# Mutating an antibody Fv against a fructose-like EIIB protein

The target is PTS system fructose-like EIIB component 2 from Escherichia coli O6:H1.

Target sequence: MTKIIAVTACPSGVAHTYMAAEALESAAKAKGWEVKVETQGSIGLENELTAEDVASADMVILTKDIGIKFEERFAGKTIVRVNISDAVKRADAIMSKIEAHLAQTA

Starting Fv, numbered sequentially along each chain: VH: EVQLVESGGGLVQPGGSLRLSCAASGFKVMFGEMNWVRQAPGKGLEWVGQIEGNFLDPTTHYAESVKGRFTISRDDSKNSLYLQMNSLKTEDTAVYYCAREAQFIPGVLEYWGQGTTVTVSS VL: DIVMTQTPLSLSVTPGQPASISCKSSQSLLDSDGKTYLNWVLQKPGQSPQRLIYEVSNRHSGVPDRFSGSGSGTDFTLKISRVEAEDVGVYYCMQVLNYYTFGQGTKLEIK

Predicted complex (target, then binder):
């Protein structure tokens, strides 16, 4: 089963961070994929990715609008960088492009 | 292992056009931040431009010396980066390198191709 | 536009002796994240450029410890404590705060 992990963060508002996380979760689940999304909001990290989560993940999605804390955890992983507006509004397109990539490498 | 191979260089007259290619292996260009850097004969390095790794809609940025004349694009299905050069001038004569930025250390160009030579001369 | 100025442009050094290269930027390379975005690259004869130093003073993997970087703000220095034959080439400082700008390069030769 494909496993996606993600980290979302945004400079302007807590809402976009959580909206992006929810959208990515829904889109990955619609593909039948396992998914876990960490948020890095103004109050800190929530739903923090563990070393086990990283080790088992097939793809990592990071928002790029501001820096993601502890990015070194993802060394050796294939990383997809997206702006937060795409994560909120176009999560299905992100997952479809990932699906096409995974089909080529299968 | 990561490899970058430039091609498409040659001799062209001032005002002409040329398209350079950079074939990537060992990684997918859609996941990387890719740059063009040039070096005029006997001169130093000059950054030409970048295509940023926004997954859906990548953006480009250019040095002022080439803005409006050069266009960077990529073809994810061919895993290739392109530099379209229009309205060429003699000062565009150089070896052109493609380079990939490191994923975890911003601003480090960690992989470079061998370069392809462009000569703009009448 | 950030201008990068290197001195000297050429350096001839007896093997085993130190070398020092100065690099100045037209504006501070210190970013709001507390990091200073000044890198060094080396281009050996007949080769493509290769990474050397990032964030002023951090050596990349495989770079000998005889290479050291220092400086802050707008003034930076690359030092080679004991020059060896394999160190010949052209050394470039570069700002990486706002895309990329290279210095003119410093050609290091053995005399």
């Amino acid at each position: 089963m494909t496993k996606i992990i993600a980290v979302t963060a945004c400079p302007s508002g807590v809402a976009h961070t959580y909206m992006a996380a929810e959208a990515l979760e829904s889109a990955a689940k619609a593909k039948g994929w396992e998914v876990k999304v960490e948020t890095q909001g103004s109050i800190g990290l929530e739903n923090e990715l563990t070393a086990e989560d990283v080790a088992s993940a097939d793809m990592v999605i990071l928002t790029k609008d501001i820096g993601i804390k502890f990015e070194e955890r993802f060394a050796g992983k294939t990383i997809v960088r997206v702006n937060i507006s795409d994560a909120v509004k176009r999560a299905d397109a992100i997952m479809s492009k990932i699906e096409a990539h995974l089909a080529q490498t299968a | 292992e990561v490899q970058l191979v430039e091609s498409g260089g040659g001799l062209v007259q001032p005002g002409g056009s040329l398209r350079l290619s950079c074939a990537a292996s060992g990684f997918k260009v859609m996941f990387g931040e890719m740059n063009w850097v040039r070096q005029a004969p006997g001169k130093g390095l000059e950054w030409v431009g970048q295509i940023e790794g926004n997954f859906l809609d990548p953006t480009t940025h250019y040095a002022e010396s080439v803005k409006g004349r050069f266009t960077i694009s990529r073809d994810d299905s061919k895993n290739s980066l392109y530099l379209q050069m229009n309205s060429l001038k003699t000062e565009d004569t150089a070896v052109y390198y493609c380079a990939r930025e490191a994923q975890f250390i911003p601003g480090v160009l960690e992989y470079w191709g061998q370069g392809t030579t462009v000569t703009v001369s009448s | 536009d950030i201008v990068m100025t290197q001195t000297p442009l050429s350096l001839s050094v007896t093997p085993g002796q130190p070398a020092s290269i100065s690099c100045k930027s037209s504006q501070s390379l210190l970013d709001s994240d507390g990091k200073t975005y000044l890198n060094w690259v080396l281009q050996k004869p007949g080769q493509s450029p290769q990474r050397l130093i990032y964030e002023v003073s951090n050596r990349h993997s495989g770079v000998p410890d005889r290479f050291s970087g220092s400086g802050s703000g707008t003034d930076f220095t690359l030092k080679i404590s004991r020059v060896e034959a394999e160190d010949v080439g052209v050394y470039y400082c570069m700002q990486v705060l706002n895309y990329y700008t290279f210095g003119q390069g410093t050609k290091l030769e053995i005399k």

Every structure and outcome here is a computed prediction, and none has been measured.

## Step 1: VH N54E + D57Y + Q103L

With N54E + D57Y + Q103L, the modelled interaction gets weaker, so the starting design remains the current lead. VH Glu54 gains a hydrogen bond to the backbone of target Asn83 but brings negative charge near target Asp86. VH Tyr57 replaces a salt bridge to target Arg90 with packing, and VH Leu103 loses the backbone hydrogen bond to target Arg81. Any of the three could be responsible.

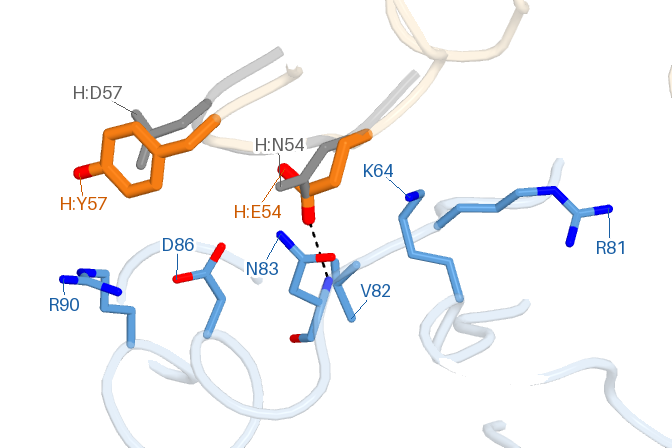
VH N54E + D57Y near target Lys64, Asn83, Asp86 and Arg90, with old side chains gray, new ones orange and target residues blue. In every panel, a dashed line is a polar contact in that particular model; the description keeps to bonds found in a majority of the models.

## Step 2: VH K28S + M30S + E52D

K28S + M30S + E52D is computed to be slightly unfavorable. VH Lys28 and Met30 rest against target His101, a contact neither short serine maintains. VH Asp52 loses the glutamate's salt bridge to target Lys64, although VH Glu33 forms one instead, which may soften the cost.

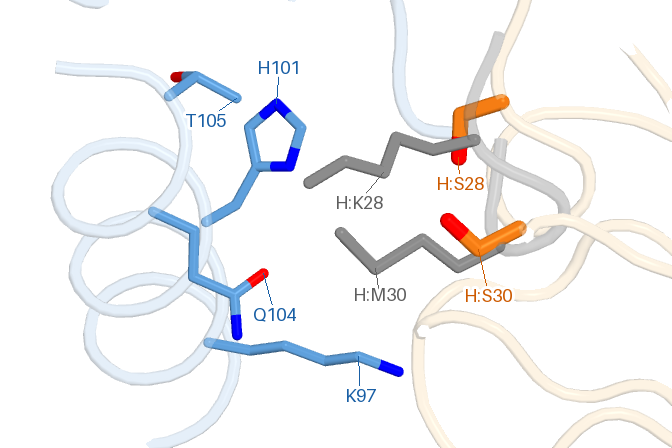
VH K28S + M30S beside target Lys97 and His101.

## Step 3: VH K28T + F31L + A102S

The modelled interaction weakens with K28T + F31L + A102S. VH Phe31 spreads across target Met59, Thr78, Val80 and His101, whereas leucine holds only Val80. VH Thr28 still meets target His101, and VH position 102 has no lasting contact in either form. Packing also disappears between VH Asn54 and target Lys64, so the cause is hard to place.

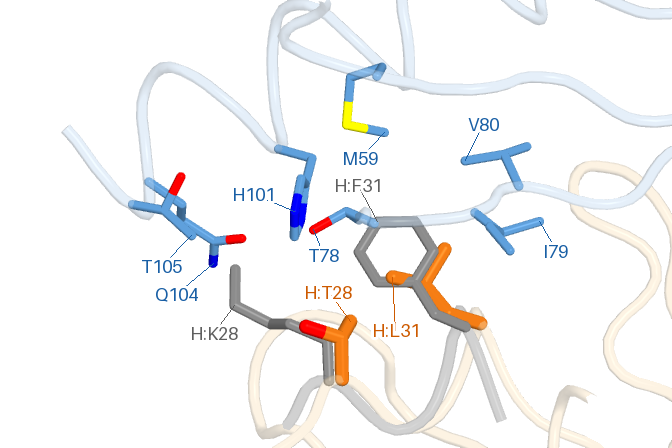
VH K28T + F31L with target Met59, Thr78, Val80 and His101.

## Step 4: VH K28T + F31L + P106Y

K28T + F31L + P106Y leaves the modelled interaction about the same. The pose shifts, VH Leu31 comes away from the target, and VH Tyr106 stays as uninvolved as the proline. VH Thr28 moves from target His101 to Gly76, and both it and VH Met30 form backbone hydrogen bonds with target Ile79. These may offset the lost aromatic packing.

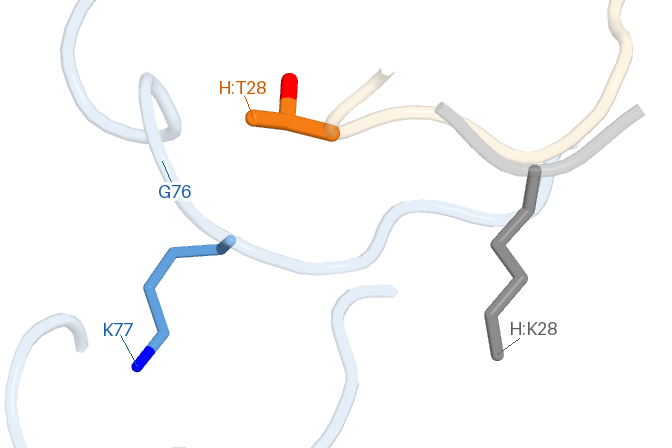
VH K28T near target Gly76 and Lys77, with the old binder overlaid on the new pose.

## Step 5: VH E52D + G53S

E52D + G53S makes the modelled interaction much stronger, and this design becomes the current lead. VH Asp52 keeps the salt bridge to target Lys64, while VH Ser53 only grazes target Arg81, much as glycine does. The contacts do not explain so large a gain. A shorter acid and the removal of a flexible glycine might steady CDR-H2, but neither mutation is tested alone.

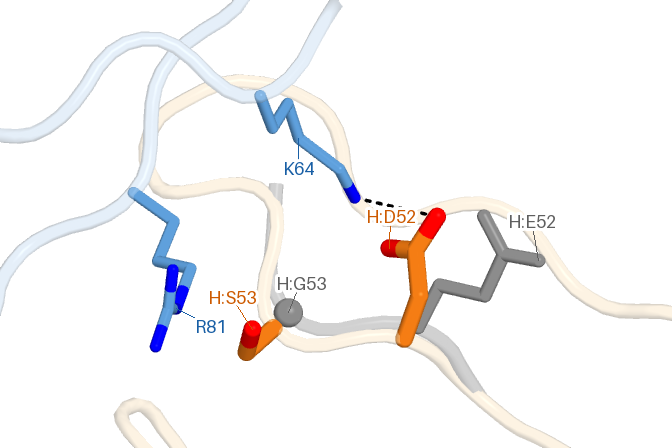
VH E52D + G53S beside target Lys64 and Arg81.

## Step 6: VH K28T + F31L

On the new lead, K28T + F31L is computed to be neutral and is not kept. VH Leu31 retains target Val80 but gives up Thr78 and His101. VH Thr28 and Met30 settle against that histidine, and VH Asp76 gains a salt bridge to target Lys97, plausibly making up for the missing ring.

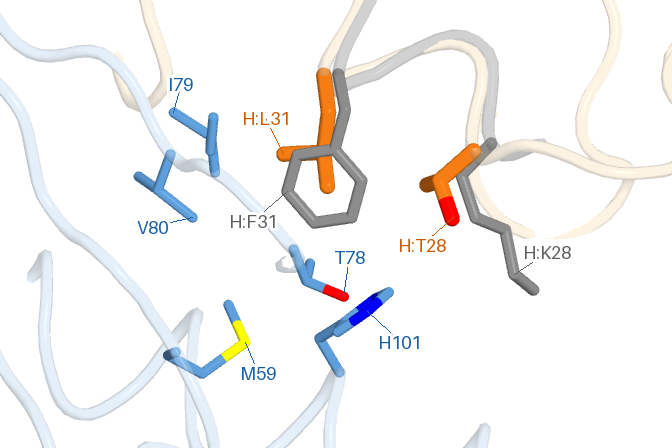
VH K28T + F31L facing target Thr78, Val80 and His101.

## Step 7: VH D52W + F55Y + Q103Y

D52W + F55Y + Q103Y is computed to be strongly unfavorable. The antibody can no longer be placed reliably, so only the old contacts offer clues. Tryptophan removes the charge that pairs with target Lys64. At VH position 55, tyrosine adds a hydroxyl to a ring lying among target Val80, Ile94 and Ile98, where it may find no polar partner. VH Gln103, which contacts target Ile79 and Arg81, also gives way to something bulkier.

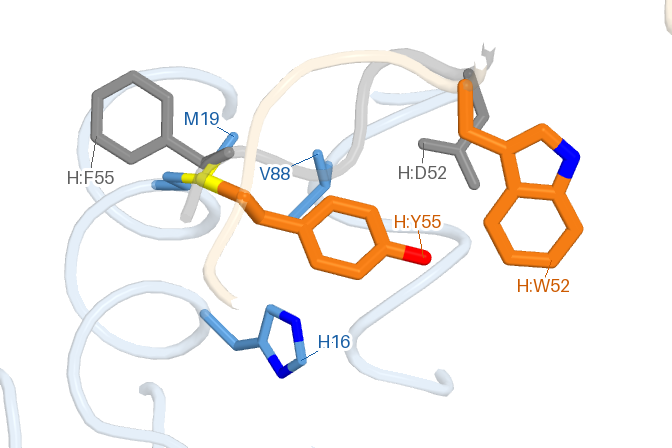
VH D52W + F55Y with target His16, Met19 and Val88, the old binder overlaid on the new pose.

## Step 8: VH F31L + N54D

F31L + N54D weakens the modelled interaction. VH Leu31 again keeps only target Val80. VH Asp54 adds a salt bridge to target Lys64, which the asparagine simply leans on, but it also sits near target Asp86. Repulsion there may cancel the benefit, since a new charge feels all of its neighbors.

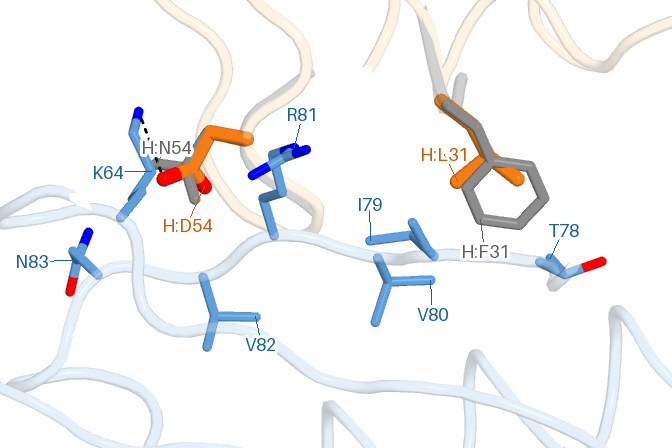
VH F31L + N54D with target Lys64, Val80 and Asn83.

## Step 9: VH F31L + D52S + P106F

The combination F31L + D52S + P106F is computed to be unfavorable. VH Ser52 cannot form the aspartate's salt bridge to target Lys64, and a new hydrogen bond from VH Ser53 may be an incomplete substitute. VH Leu31 only brushes the patch that phenylalanine covers, while VH Phe106 finds no steady partner.

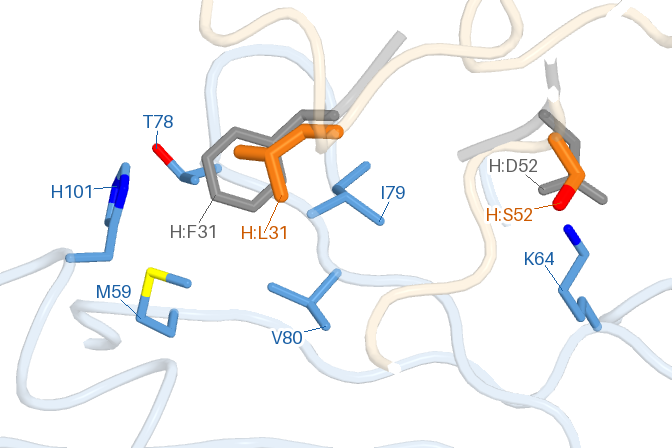
VH F31L + D52S with target Lys64, Thr78, Val80 and His101.

## Step 10: VH M30E + F31L + G32F

The modelled interaction holds level with M30E + F31L + G32F, and the current lead stays. VH Glu30 turns a faint contact with target Lys97 into a salt bridge. Against that, VH Leu31 packs only against target Val80, and VH Asp52 loses its bridge to target Lys64. VH Phe32 adds no lasting contact, and the gains and losses appear to balance.

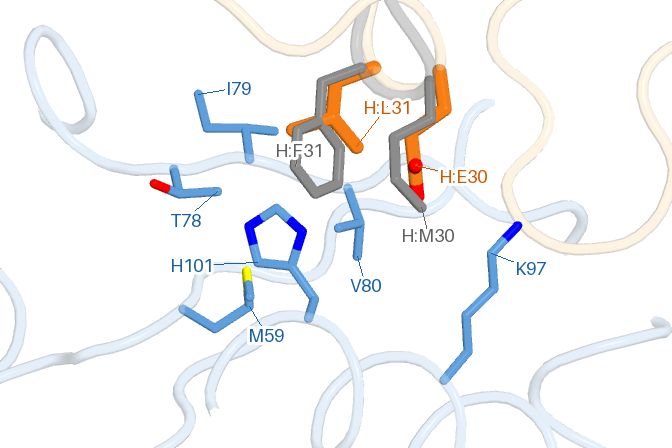
VH M30E + F31L near target Val80, Lys97 and His101.

## Step 11: VH K28A + S53N

K28A + S53N is computed to be slightly favorable and is carried forward. Where serine hardly reaches the target, VH Asn53 hydrogen-bonds to target Lys64 and lies against Arg81. A longer, neutral amide seems to suit this basic pair. VH Ala28 is as marginal as the lysine, but VH Met30 now rests on target His101, so either mutation could contribute.

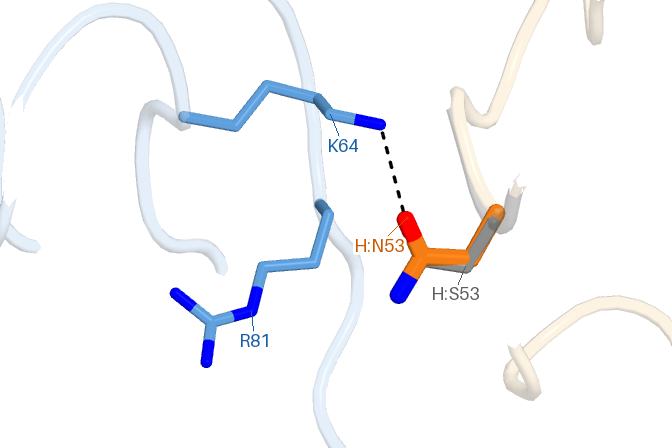
VH S53N with target Lys64 and Arg81.

## Step 12: VH N53S + F104L

N53S + F104L makes little difference to the modelled interaction and is not adopted. VH Ser53 gives up the asparagine's hold on target Lys64 and Arg81. VH Leu104 keeps target Glu71 and Ala75 but loses Phe74 and Ile79. The lost contacts seem to be worth little here.

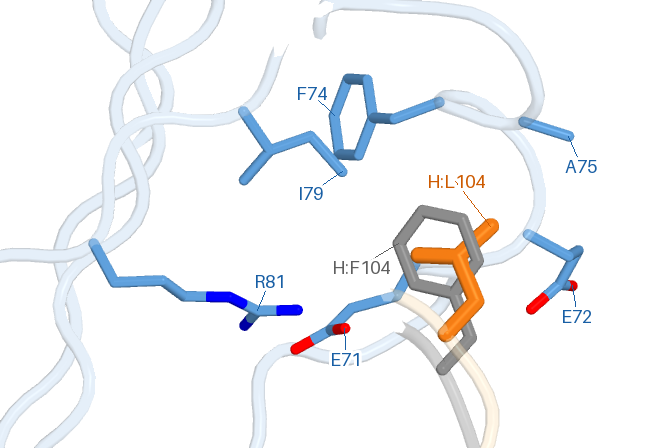
VH F104L against target Glu71, Phe74, Ala75 and Ile79.

## Step 13: VH F31L + N54D + F104L

F31L + N54D + F104L is computed to be about neutral, leaving the current lead in place. Both leucines cover less of the target than the phenylalanines. VH Asp54 pairs with target Lys64 as VH Asn53 lets go of it, and again lies near target Asp86. Unlike in step 8, it also hydrogen-bonds to target Asn83, which may help compensate.

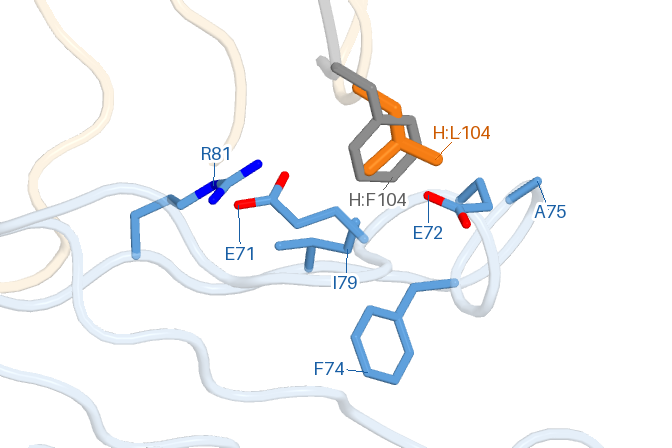
VH F104L with target Glu71, Ala75 and Ile79.

## Step 14: VH N54K + F55L

With N54K + F55L, the modelled interaction is essentially unchanged, and the pair is not kept. VH Leu55 loses target Ile98 and the hydrogen bond to Lys97, but preserves the other packing and the backbone pairing with Arg81. A smaller hydrophobic residue can apparently serve here. VH Lys54 still lies along target Lys64 and also reaches Asn83.

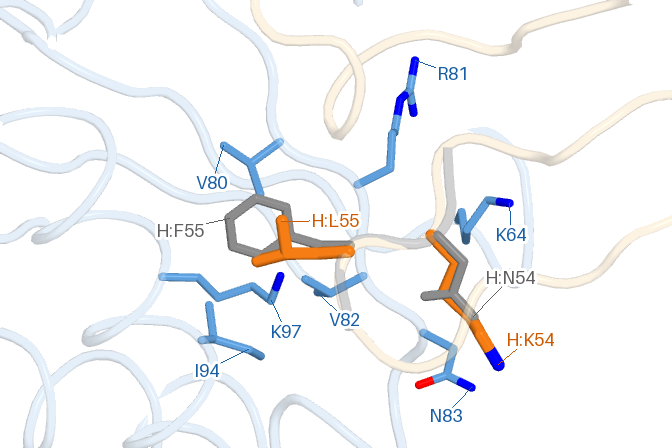
VH N54K + F55L among target Lys64, Val80, Asn83, Ile94 and Lys97.

## Step 15: VH F31L + VH P106K + VL N98D

The modelled interaction gets slightly stronger with F31L + P106K + N98D, which becomes the current lead. VH Leu31 keeps only target Val80 from the phenylalanine's broad patch, while VH Asn54 gains a hydrogen bond to target Lys64. Neither VH position 106 nor VL position 98 steadily touches the target before or after, so the contacts leave the source of the gain unclear.

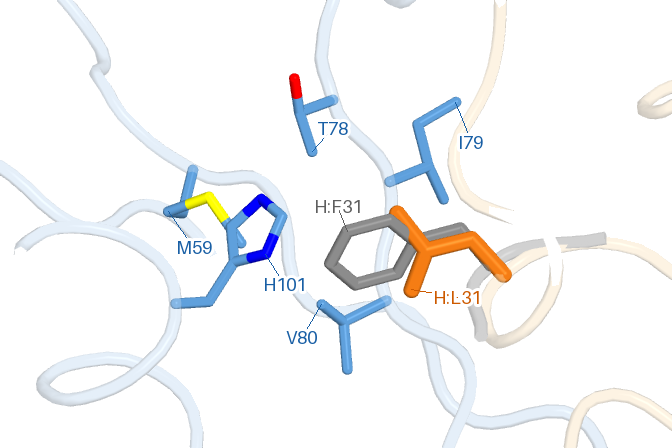
VH F31L beside target Met59, Thr78, Val80 and His101.

## Step 16: VH N53Y + F55Q + L56M

N53Y + F55Q + L56M makes the modelled interaction much weaker, and no trustworthy pose emerges. In the current lead, VH Phe55 and Leu56 cover the target helix around Ala93, Ile94 and Ile98. A polar glutamine is probably a poor match for that greasy surface. Tyrosine also removes the VH Asn53 amide that bonds to target Lys64, so the damage may be shared.

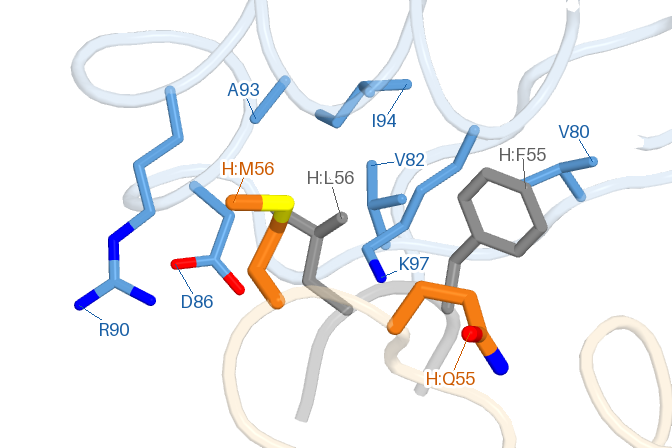
VH F55Q + L56M with target Val80, Arg90, Ala93 and Ile94.

## Step 17: VH N53D + D57W + F104H

N53D + D57W + F104H is computed to be unfavorable. VH Asp53 trades a hydrogen bond for salt bridges to target Lys64 and Arg81. However, VH Trp57 forfeits the bridge to target Arg90, and VH His104 only skims target Glu71, Ala75 and Ile79, where phenylalanine packs. These losses seem to outweigh the new charge pairs.

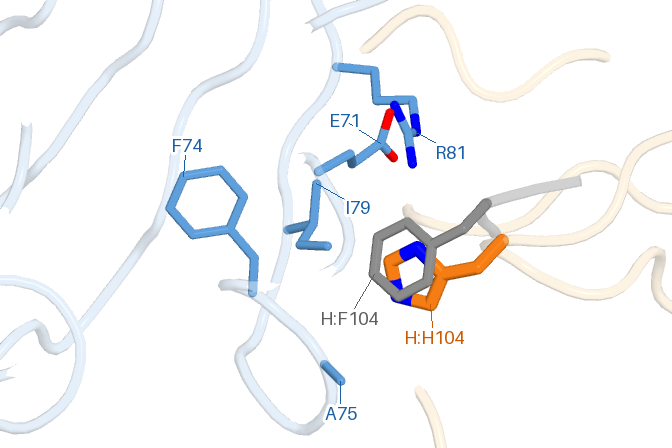
VH F104H near target Glu71, Ala75 and Ile79.

## The final design: VH K28A + F31L + E52D + G53N + P106K and VL N98D

The best design is the lead from step 15, which also carries the mutations accumulated in steps 5 and 11. Its modelled interaction is much stronger than that of the start, and its interface is predicted with confidence.

Final sequence: VH: EVQLVESGGGLVQPGGSLRLSCAASGFAVMLGEMNWVRQAPGKGLEWVGQIDNNFLDPTTHYAESVKGRFTISRDDSKNSLYLQMNSLKTEDTAVYYCAREAQFIKGVLEYWGQGTTVTVSS VL: DIVMTQTPLSLSVTPGQPASISCKSSQSLLDSDGKTYLNWVLQKPGQSPQRLIYEVSNRHSGVPDRFSGSGSGTDFTLKISRVEAEDVGVYYCMQVLDYYTFGQGTKLEIK

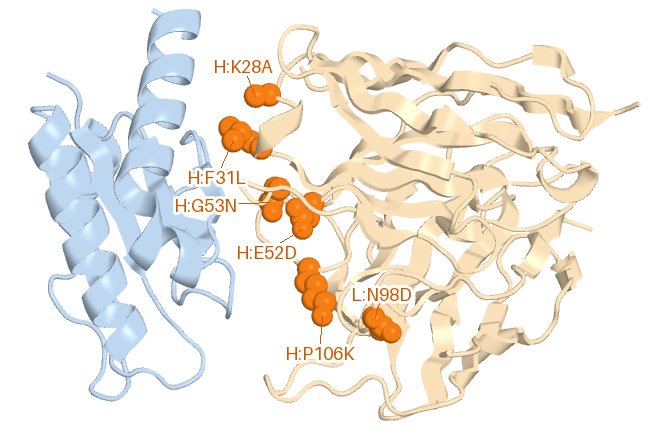
The whole final complex, with the target pale blue, the binder pale orange and side chains that differ from the start as orange spheres.

## What this target wants from a binder

The predictions favor a hydrophobic center supplied by CDR-H2. VH Phe55 lies on target Val80, Ile94, Lys97 and Ile98 and pairs its backbone with Arg81, while VH Leu56 covers the adjoining stretch of helix. In CDR-H3, VH Phe104 covers a second patch at target Glu71, Ala75 and Ile79. Leucine appears tolerable at VH positions 55 and 104, and VH position 31 does not require a ring.

Around target Lys64 and Arg81, the predictions favor compact polar residues: aspartate at VH 52, serine or asparagine at VH 53, and asparagine at VH 54. VH Asp57 offers a counter-charge to target Arg90, and both variants with an aromatic there are computed to be unfavorable.

The predictions also argue against bulky aromatics at VH 52 or 53 and polar replacements at VH 55 or 104. An acid at VH 54, close to target Asp86, never accompanies a predicted gain. Because all these mutations come in groups, each single-position preference remains an inference.